The target is a sulfatase-modifying factor enzyme-like domain-containing protein from Bacteria, and the binder is a nanobody, a single antibody domain that makes most of its contacts through three loops, CDR1, CDR2 and CDR3. The target presents a surface built mainly from loops. Aromatic residues such as F193, F202, Y222 and Y224 sit beside arginines such as R26, R213 and R221, an acidic residue, D203, and stretches of exposed backbone. A binder therefore has to cover greasy rings, satisfy polar backbone groups and place its own charges with care, all on one face.

The structures and binding effects described here are computed, not measured, and only experiments could confirm them.

Target sequence: MNKYEVTFDEFDAFCEATGINKPDDRGWGRGKRPVINVSWNDSTAYCNWLSEMENLPKAYDENGSFLDKDGIITSDPSRVVGYRLPTEAEWEYAARGGKLSKGFRYSGSNSADEVAWYLYNSEDELLEGPLSGEDGLKAITENNSRSHEVGTKAPNELGLYDMSGNVWEFCSDWYEAYSSSEQTNPYNDSGSFMVFRGGSWFDIENAVRVAIRSGNSRTFRYYYLGFRVCRTAF

Starting nanobody: QVQLVESGGGLVQPGGSLRLSCVDSRSFSDVQQMNWYRQAPGKERELVAALDVLGYEKYADSVKGRFTISRDNAKNTVYLQMRDLKPEDTAVYYCNLRDWSGGLLGPWGQGTQVTVSS

Modelled complex:
């Protein structure tokens, strides 16, 4: 598991090498800020490129399925040699501190302010008071909430940074798009949503807990969404 | 119970315009982000437009410059103004609102059909 979310410097190198357009940074700056405005598809393409640069077998086929060392589809992440997104289980285990876990609510602390960039602290001043209604909206809008450079909060028990807050992080896992709703139209059986974890600069304290799960389509891009990479140790 | 009702779809000729509406039972002060998705037959459901409470707008590349997302907080309504419609825009259009809880997507409404044909 990489210590940091993938940065704009890292992703921009991929874009330059392959001719892919660089993702928009919303004017917040690039450099060591986490890459944002990338999709699950963009993230897996980056992983395959990174594997190629290190002369490793790619982790994903064109449909987003895992590949083993021989290029054969597998459902077992431990057989994947190249760089990939963590599974949700791997992500959560690492975020909780693995074998060194102290059982924290957030990755490395029970205080969000120590380990996370989130809605209340991701700006020039700490927000106070209610976030709902016209006054709350005005306070949020005027305070320049945004993502921050990686590794600027405290790490967790494993030395991993920003697993709570900053940007949501894609996982390799698919989930059934309509498994949480019995009101879903039964005619809609296509499309797969990808899980992302950890919460972001745009989320309240409760939404940056280690246990929080979210997701969207594999083509979804937004300003609170990025990723980190991992590789199976051999 | 959260209930989403999309409306404003219909049959239109290429180059035409439609305005879709989505009404939600929630107060928009509790909504973090408002989204329009679409799904053509045999295709994945894709984001078309998003508007967050900070005023940032996001559009799919295929609709940039033609579609505009907006909201009316007094009416608890989000809109998708579609201009210069093309046959490729034929789909069922869905809205989806994200609240501050940060959970998975859902529930979905019934959607509204947009058909662009000559």
């Amino acid at each position: 598991m990489n210590k940091y979310e993938v940065t704009f410097d890292e992703f921009d190198a991929f874009c330059e090498a392959t001719g892919i357009n660089k993702p928009d940074d919303r004017g917040w700056g690039r450099g060591k800020r986490p890459v944002i405005n990338v999709s699950w598809n963009d993230s897996t393409a980056y992983c395959n490129w990174l594997s190629e640069m290190e002369n490793l077998p790619k982790a994903y086929d064109e449909n987003g399925s895992f590949l083993d060392k021989d290029g054969i589809i597998t459902s077992d992440p431990s057989r994947v040699v190249g760089y990939r997104l963590p599974t949700e289980a791997e992500w959560e285990y690492a975020a909780r501190g693995g074998k060194l876990s102290k059982g924290f609510r957030y990755s490395g602390s029970n205080s969000a302010d120590e380990v996370a960039w989130y809605l209340y602290n991701s700006e020039d001043e700490l927000l106070e008071g209610p976030l709902s209604g016209e006054d709350g909206l005005k306070a949020i809008t005027e305070n320049n909430s945004r993502s921050h450079e990686v590794g600027t909060k405290a790490p967790n028990e494993l030395g991993l940074y920003d697993m709570s807050g900053n940007v949501w992080e894609f996982c390799s896992d698919w989930y059934e798009a309509y498994s949480s709703s019995e009101q879903t139209n039964p005619y809609n059986d296509s499309g797969s949503f990808m899980v992302f974890r950890g919460g972001s600069w745009f989320d309240i304290e409760n939404a940056v807990r280690v246990a929080i799960r979210s997701g969207n389509s594999r083509t979804f891009r937004y300003y609170y969404l990025g990723f980190r990479v991992c590789r199976t140790a051999f | 119970q959260v209930q989403l009702v999309e409306s404003g779809g219909g049959l239109v000729q290429p180059g035409g315009s439609l305005r879709l509406s989505c009404v939600d039972s929630r107060s928009f002060s509790d909504v973090q982000q408002m989204n329009w998705y679409r799904q053509a037959p045999g295709k994945e459901r894709e984001l078309v437009a998003a508007l967050d409470v900070l005023g940032y707008e996001k559009y799919a590349d295929s609709v940039k410059g033609r579609f505009t997302i907006s909201r009316d907080n007094a009416k608890n309504t989000v809109y998708l103004q579609m201009r210069d419609l093309k046959p490729e825009d034929t789909a069922v259009y869905y809205c989806n609102l994200r609240d501050w809880s940060g959970g998975l997507l859902g529930p979905w409404g019934q959607g509204t059909q947009v058909t662009v044909s000559s």

Residues are numbered sequentially along each chain as shown, not by an antibody scheme. In the starting model, binder W100 in CDR3 packed against target L119, I140, F202 and I204. From CDR2, L54 covered I140, T141, W201 and F202, while Y56 met R26 and Y223. From CDR1, Q32 and Q33 reached F202, Y222 and Y224. Each variant below was compared with the running best, which at first was this starting design.

## Variant 1: L105H

The substitution L105H, in CDR3, was predicted to be harmless, scoring level with the starting design. L105 had packed on target F193 and N216. H105 kept the contact with F193 and hydrogen-bonded to the backbone of G215, while binder Q32 gained a hydrogen bond to D203. The polar contacts gained may have offset the greasy contact lost. The starting design remained the running best.

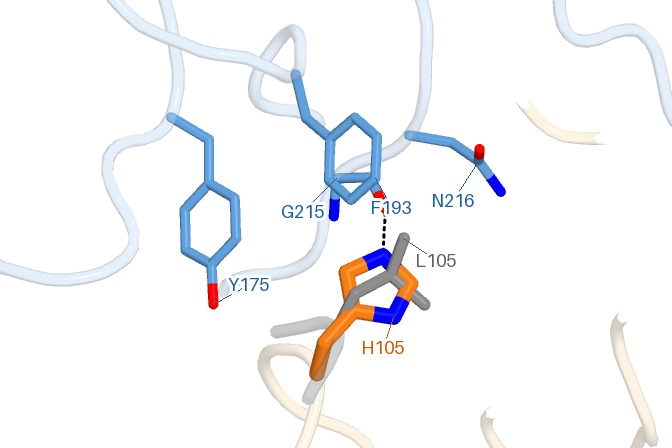
L105H, with the old side chain in gray, the new one in orange and target residues Y175, F193, G215 and N216 in blue. In every panel, a dashed line is a polar contact in that particular model; some don't hold up in repeat predictions, and the text doesn't count them.

## Variant 2: L54R

L54R, in CDR2, was superior by the score and became the running best. L54 had lain against I140, T141, W201 and F202. R54 still packed on F202, but it also hydrogen-bonded to the backbone of I140, N143 and S145. Nearby, binder D52 gained contacts with Y223. A plausible reason is that arginine, long and polar, could satisfy exposed backbone groups that leucine could not.

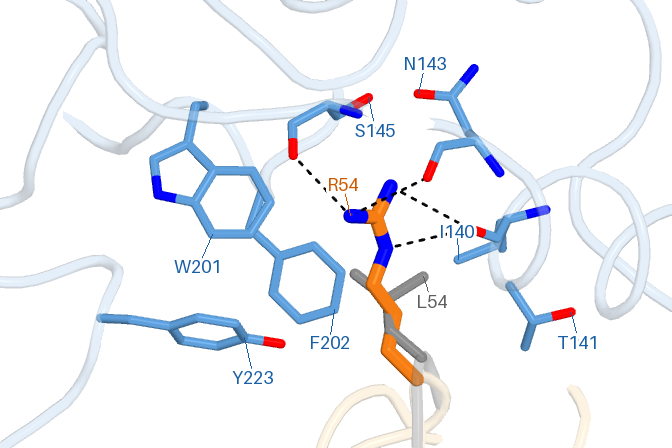
L54R beside target residues I140, T141, N143, S145, W201, F202 and Y223.

## Variant 3: R54H

R54H revisited the same CDR2 position and was predicted to bind worse than the running best, so R54 stayed. H54 kept a hydrogen bond to the backbone of I140 and packed on T141 and F202, but the bonds to N143 and S145 disappeared. Binder D52 gained a salt bridge with R26 while losing its contacts with Y223. The shorter histidine probably could not replace arginine's wider set of polar contacts.

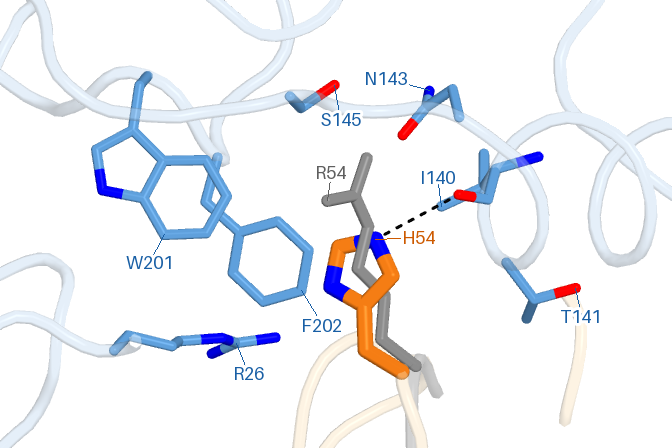
R54H beside target residues R26, I140, T141, N143, S145, W201 and F202.

## Variant 4: W100F

W100F exchanged one aromatic residue for a smaller one in CDR3, and it was inferior by the score; W100 was kept. The tryptophan had packed on L119, I140, F202 and I204. F100 held on to the first three but lost I204, and binder W108 lost its packing on Y178. The likely cost was size: phenylalanine is still aromatic and greasy, but it covers less surface.

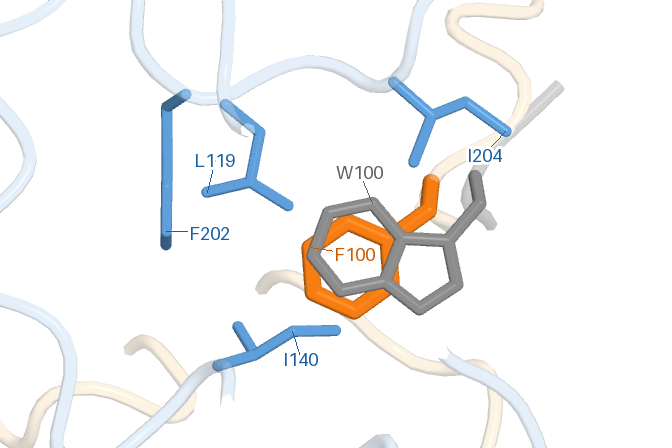
W100F beside target residues L119, I140, F202 and I204.

## Variant 5: S101T

S101T, next door in CDR3, made no real difference to the score, and the running best was unchanged. Both S101 and T101 came only loosely near target A207 and I212. The substitution added a single methyl group at a spot with no firm contact to strengthen or break, which fits the flat result.

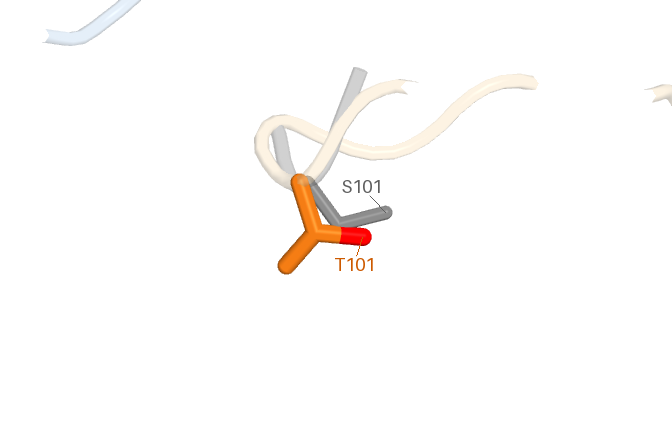
S101T, at a position where no target residue is close enough to be drawn.

## Variant 6: Q33L

Q33L, in CDR1, was predicted to bind about as well as the running best, which kept Q33. The glutamine had packed on Y222 and Y224 and hydrogen-bonded to Y224. L33 packed only on Y222. Elsewhere, binder Q32 gained a hydrogen bond to D203 and R98 gained one to the backbone of G215, while V53 lost its packing on L137. These gains may have balanced the losses, though the contacts alone cannot prove it.

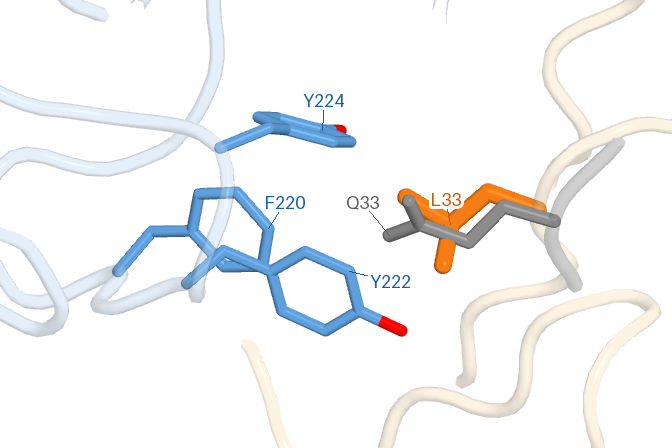
Q33L beside target residues F220, Y222 and Y224.

## Variant 7: K58A

K58A, which trimmed a long charged side chain in CDR2 to a methyl group, was predicted to be helpful and became the new running best, alongside R54. K58 had packed on R221 and Y222. A58 kept the contact with Y222, and binder A50 now packed there too. Lysine and R221 are both positively charged, so removing the lysine probably relieved some repulsion.

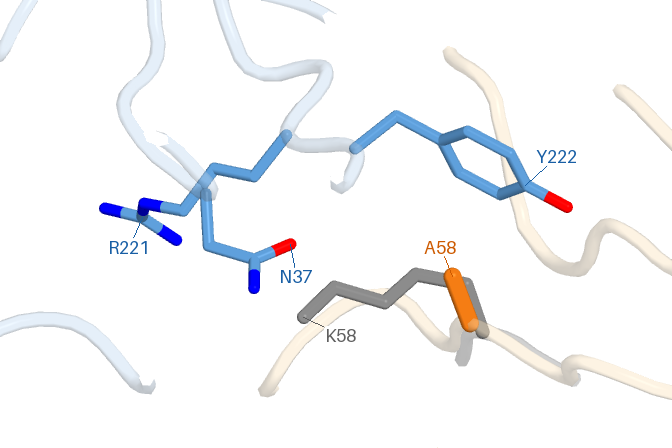
K58A beside target residues N37, R221 and Y222.

## Variant 8: L105E

L105E returned to the CDR3 position tried first, this time with a negative charge, and scored on a par with the running best, so L105 stayed. In that design, L105 made a hydrogen bond to Y175 through its own backbone and packed on F193. E105 had neither, only loose proximity to Y175 and G215. Losing both contacts without a predicted penalty suggests that they contributed little.

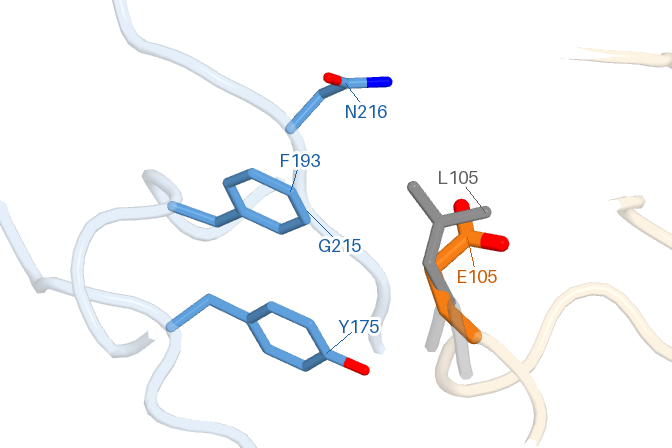
L105E beside target residues Y175, F193, G215 and N216.

## Variant 9: V53I

V53I, a slight enlargement in CDR2, was predicted to be harmless and was not carried forward. Valine and isoleucine both packed on target L137. The only listed change lay elsewhere, where binder L105 lost its backbone hydrogen bond to Y175. The extra carbon brought no new contact, in keeping with the unchanged score.

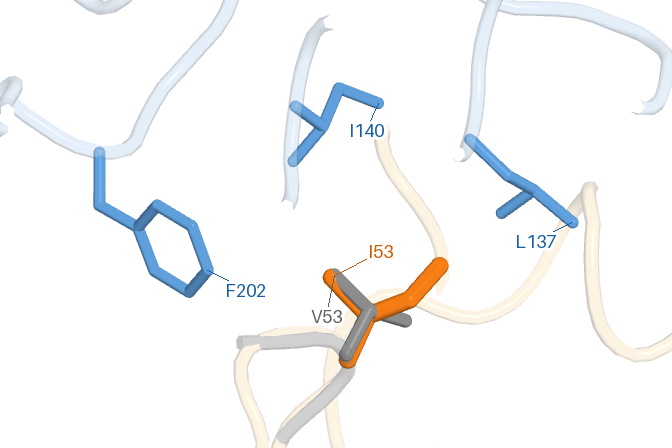
V53I beside target residues L137, I140 and F202.

## Variant 10: L105N

L105N put a small, polar, uncharged side chain at the same CDR3 position, and the prediction hardly moved; the running best stood. N105 lay only loosely near Y175, F193 and G215, without the leucine's packing or backbone hydrogen bond. Binder R98 also lost its salt bridge with D203, a change that might have been expected to cost something. The contacts do not explain why it did not.

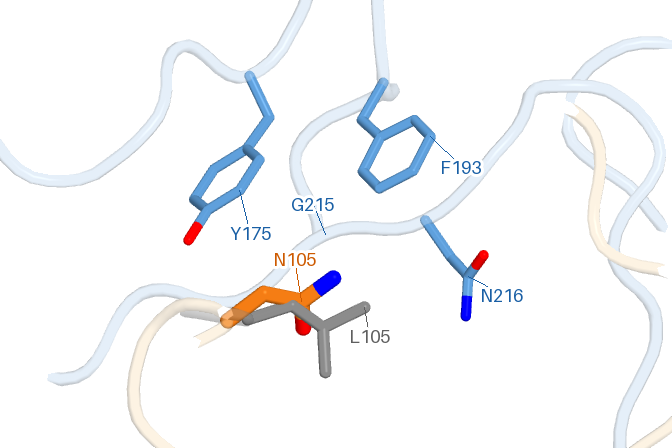
L105N beside target residues Y175, F193, G215 and N216.

## Variant 11: Y56R

Y56R replaced an aromatic residue in CDR2 with a charged one. It was predicted to be strongly harmful, far below the running best, and Y56 was retained. The tyrosine had packed on R26, Y222 and Y223 and hydrogen-bonded to N37. R56 packed on R26, W201 and Y223, and its backbone hydrogen-bonded to Y222, but the bond to N37 was gone and binder D52 lost its contacts with Y223. Placing a positive charge close to R26 was probably a large part of the problem.

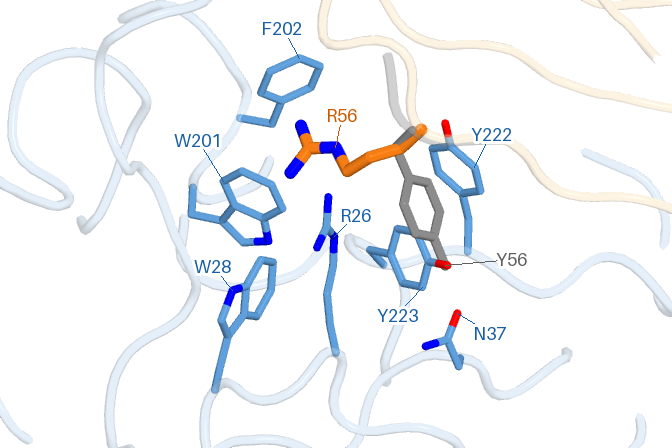
Y56R beside target residues R26, W28, N37, W201, F202, Y222 and Y223.

## Variant 12: S29T

S29T, in CDR1, left the score essentially where it was, and S29 remained in the running best. The serine sat at the margin, loosely near L131, S132, G133 and L137; T29 was loosely near L131 alone. With no firm contact before or after, a small change in side chain had little to act on.

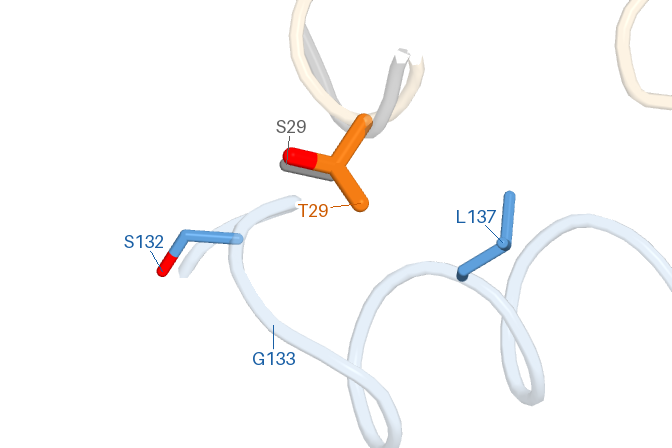
S29T beside target residues S132, G133 and L137.

## Variant 13: W100D

W100D put a small, negatively charged side chain where the CDR3 tryptophan had been, and was far inferior by the score; W100 stayed. The tryptophan had packed on L119, L131, I140, F202 and I204. D100 came only loosely near I204. Binder Q32 lost its contacts with F202, and L104 lost a backbone-to-backbone hydrogen bond with R213. A charged group is poorly suited to a mostly greasy pocket, and aspartate is too small to fill it.

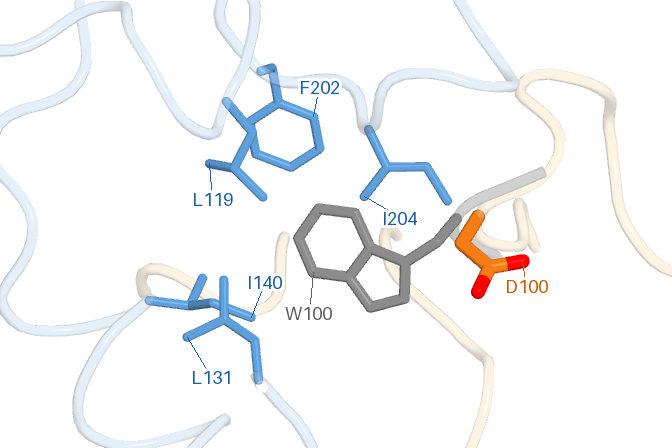
W100D beside target residues L119, L131, I140, F202 and I204.

## Variant 14: S29E

S29E tested a longer, negatively charged side chain at the CDR1 margin, and was predicted to bind no better and no worse than the running best, which was kept. E29 packed on G133, whereas S29 had only loose neighbors. No salt bridge accompanied the new charge, which may be why the added contact brought no gain.

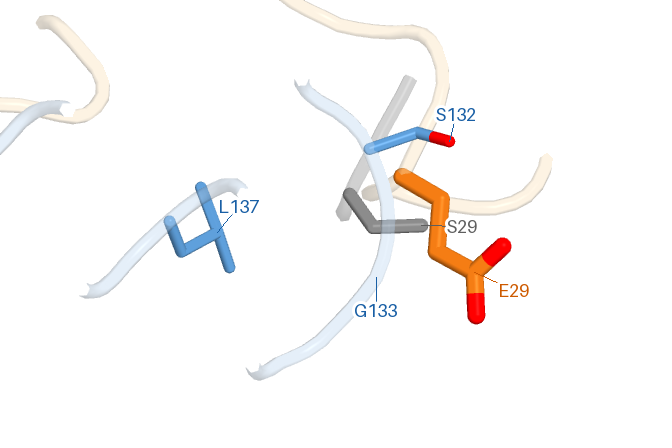
S29E beside target residues S132, G133 and L137.

## Variant 15: F28S

F28S, also in CDR1, was predicted to be harmless, and F28 stayed in the running best. Neither the phenylalanine nor the serine held a steady contact with the target. Swapping a large greasy side chain for a small polar one therefore changed little at the interface itself.

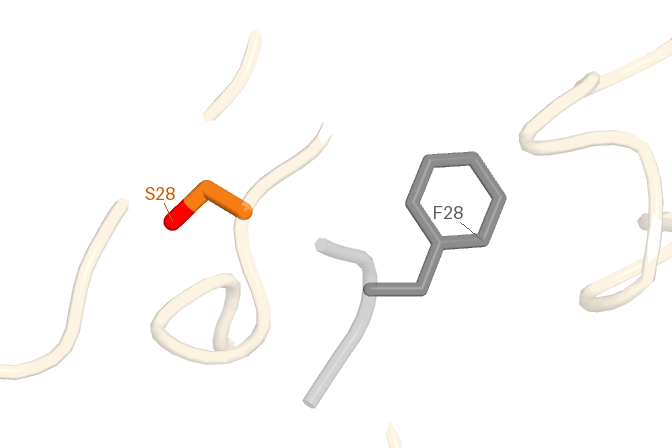
F28S, with the old binder laid onto the new pose and no target residue close enough to be drawn.

## Variant 16: G102Y

G102Y placed a bulky aromatic side chain at a CDR3 glycine and was predicted to bind worse, so G102 was kept. The glycine had sat loosely near W168, A207, I212, R213 and S214. Y102 found no steady contact of its own, and its neighbors lost theirs: R98 its salt bridge with D203, L104 its backbone-to-backbone hydrogen bond with R213, and L105 its backbone hydrogen bond to Y175. The larger side chain probably disturbed the loop.

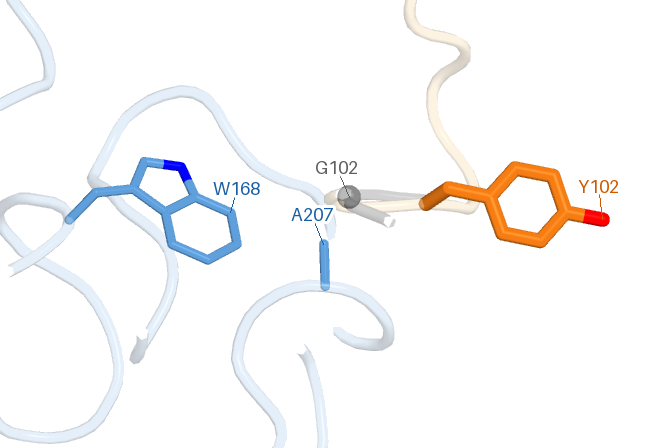
G102Y beside target residues W168 and A207.

## The final design

The best design overall was the starting nanobody with L54R and K58A. It was predicted to bind better than the start.

Final nanobody: QVQLVESGGGLVQPGGSLRLSCVDSRSFSDVQQMNWYRQAPGKERELVAALDVRGYEAYADSVKGRFTISRDNAKNTVYLQMRDLKPEDTAVYYCNLRDWSGGLLGPWGQGTQVTVSS

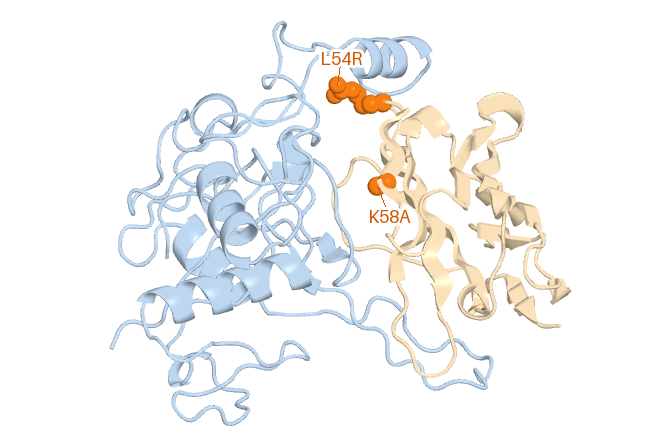
The whole final complex, with the target in pale blue, the binder in pale orange and the side chains that differ from the start as orange spheres.

## What this target wants from a binder

The predictions favor a large aromatic side chain at position 100, where tryptophan fills the greasy pocket around L119, L131, I140, F202 and I204. Phenylalanine was a poorer substitute, and aspartate far poorer. At position 54 they favor arginine, long enough to reach exposed backbone near N143 and S145 while resting on F202; leucine and histidine both scored lower.

Charge needs care around the target's arginines. Tyrosine suits position 56, beside R26, much better than arginine does. At position 58, near R221, small and neutral alanine was favored over lysine. In the final model, binder D61 forms a salt bridge with R221, which fits the same pattern, although position 61 was never varied.

Glycine is preferred to tyrosine at position 102, where bulk appears to unsettle the neighboring contacts. Position 105 tolerated leucine, histidine, glutamate and asparagine alike, and the single changes tried at 28, 29, 33, 53 and 101 were also neutral. Such places offer freedom to adjust other properties, but little predicted gain in binding from the changes tried. What to avoid, then, is shrinking or charging the residue at 100, adding positive charge near R26 or R221, and crowding the loop at 102.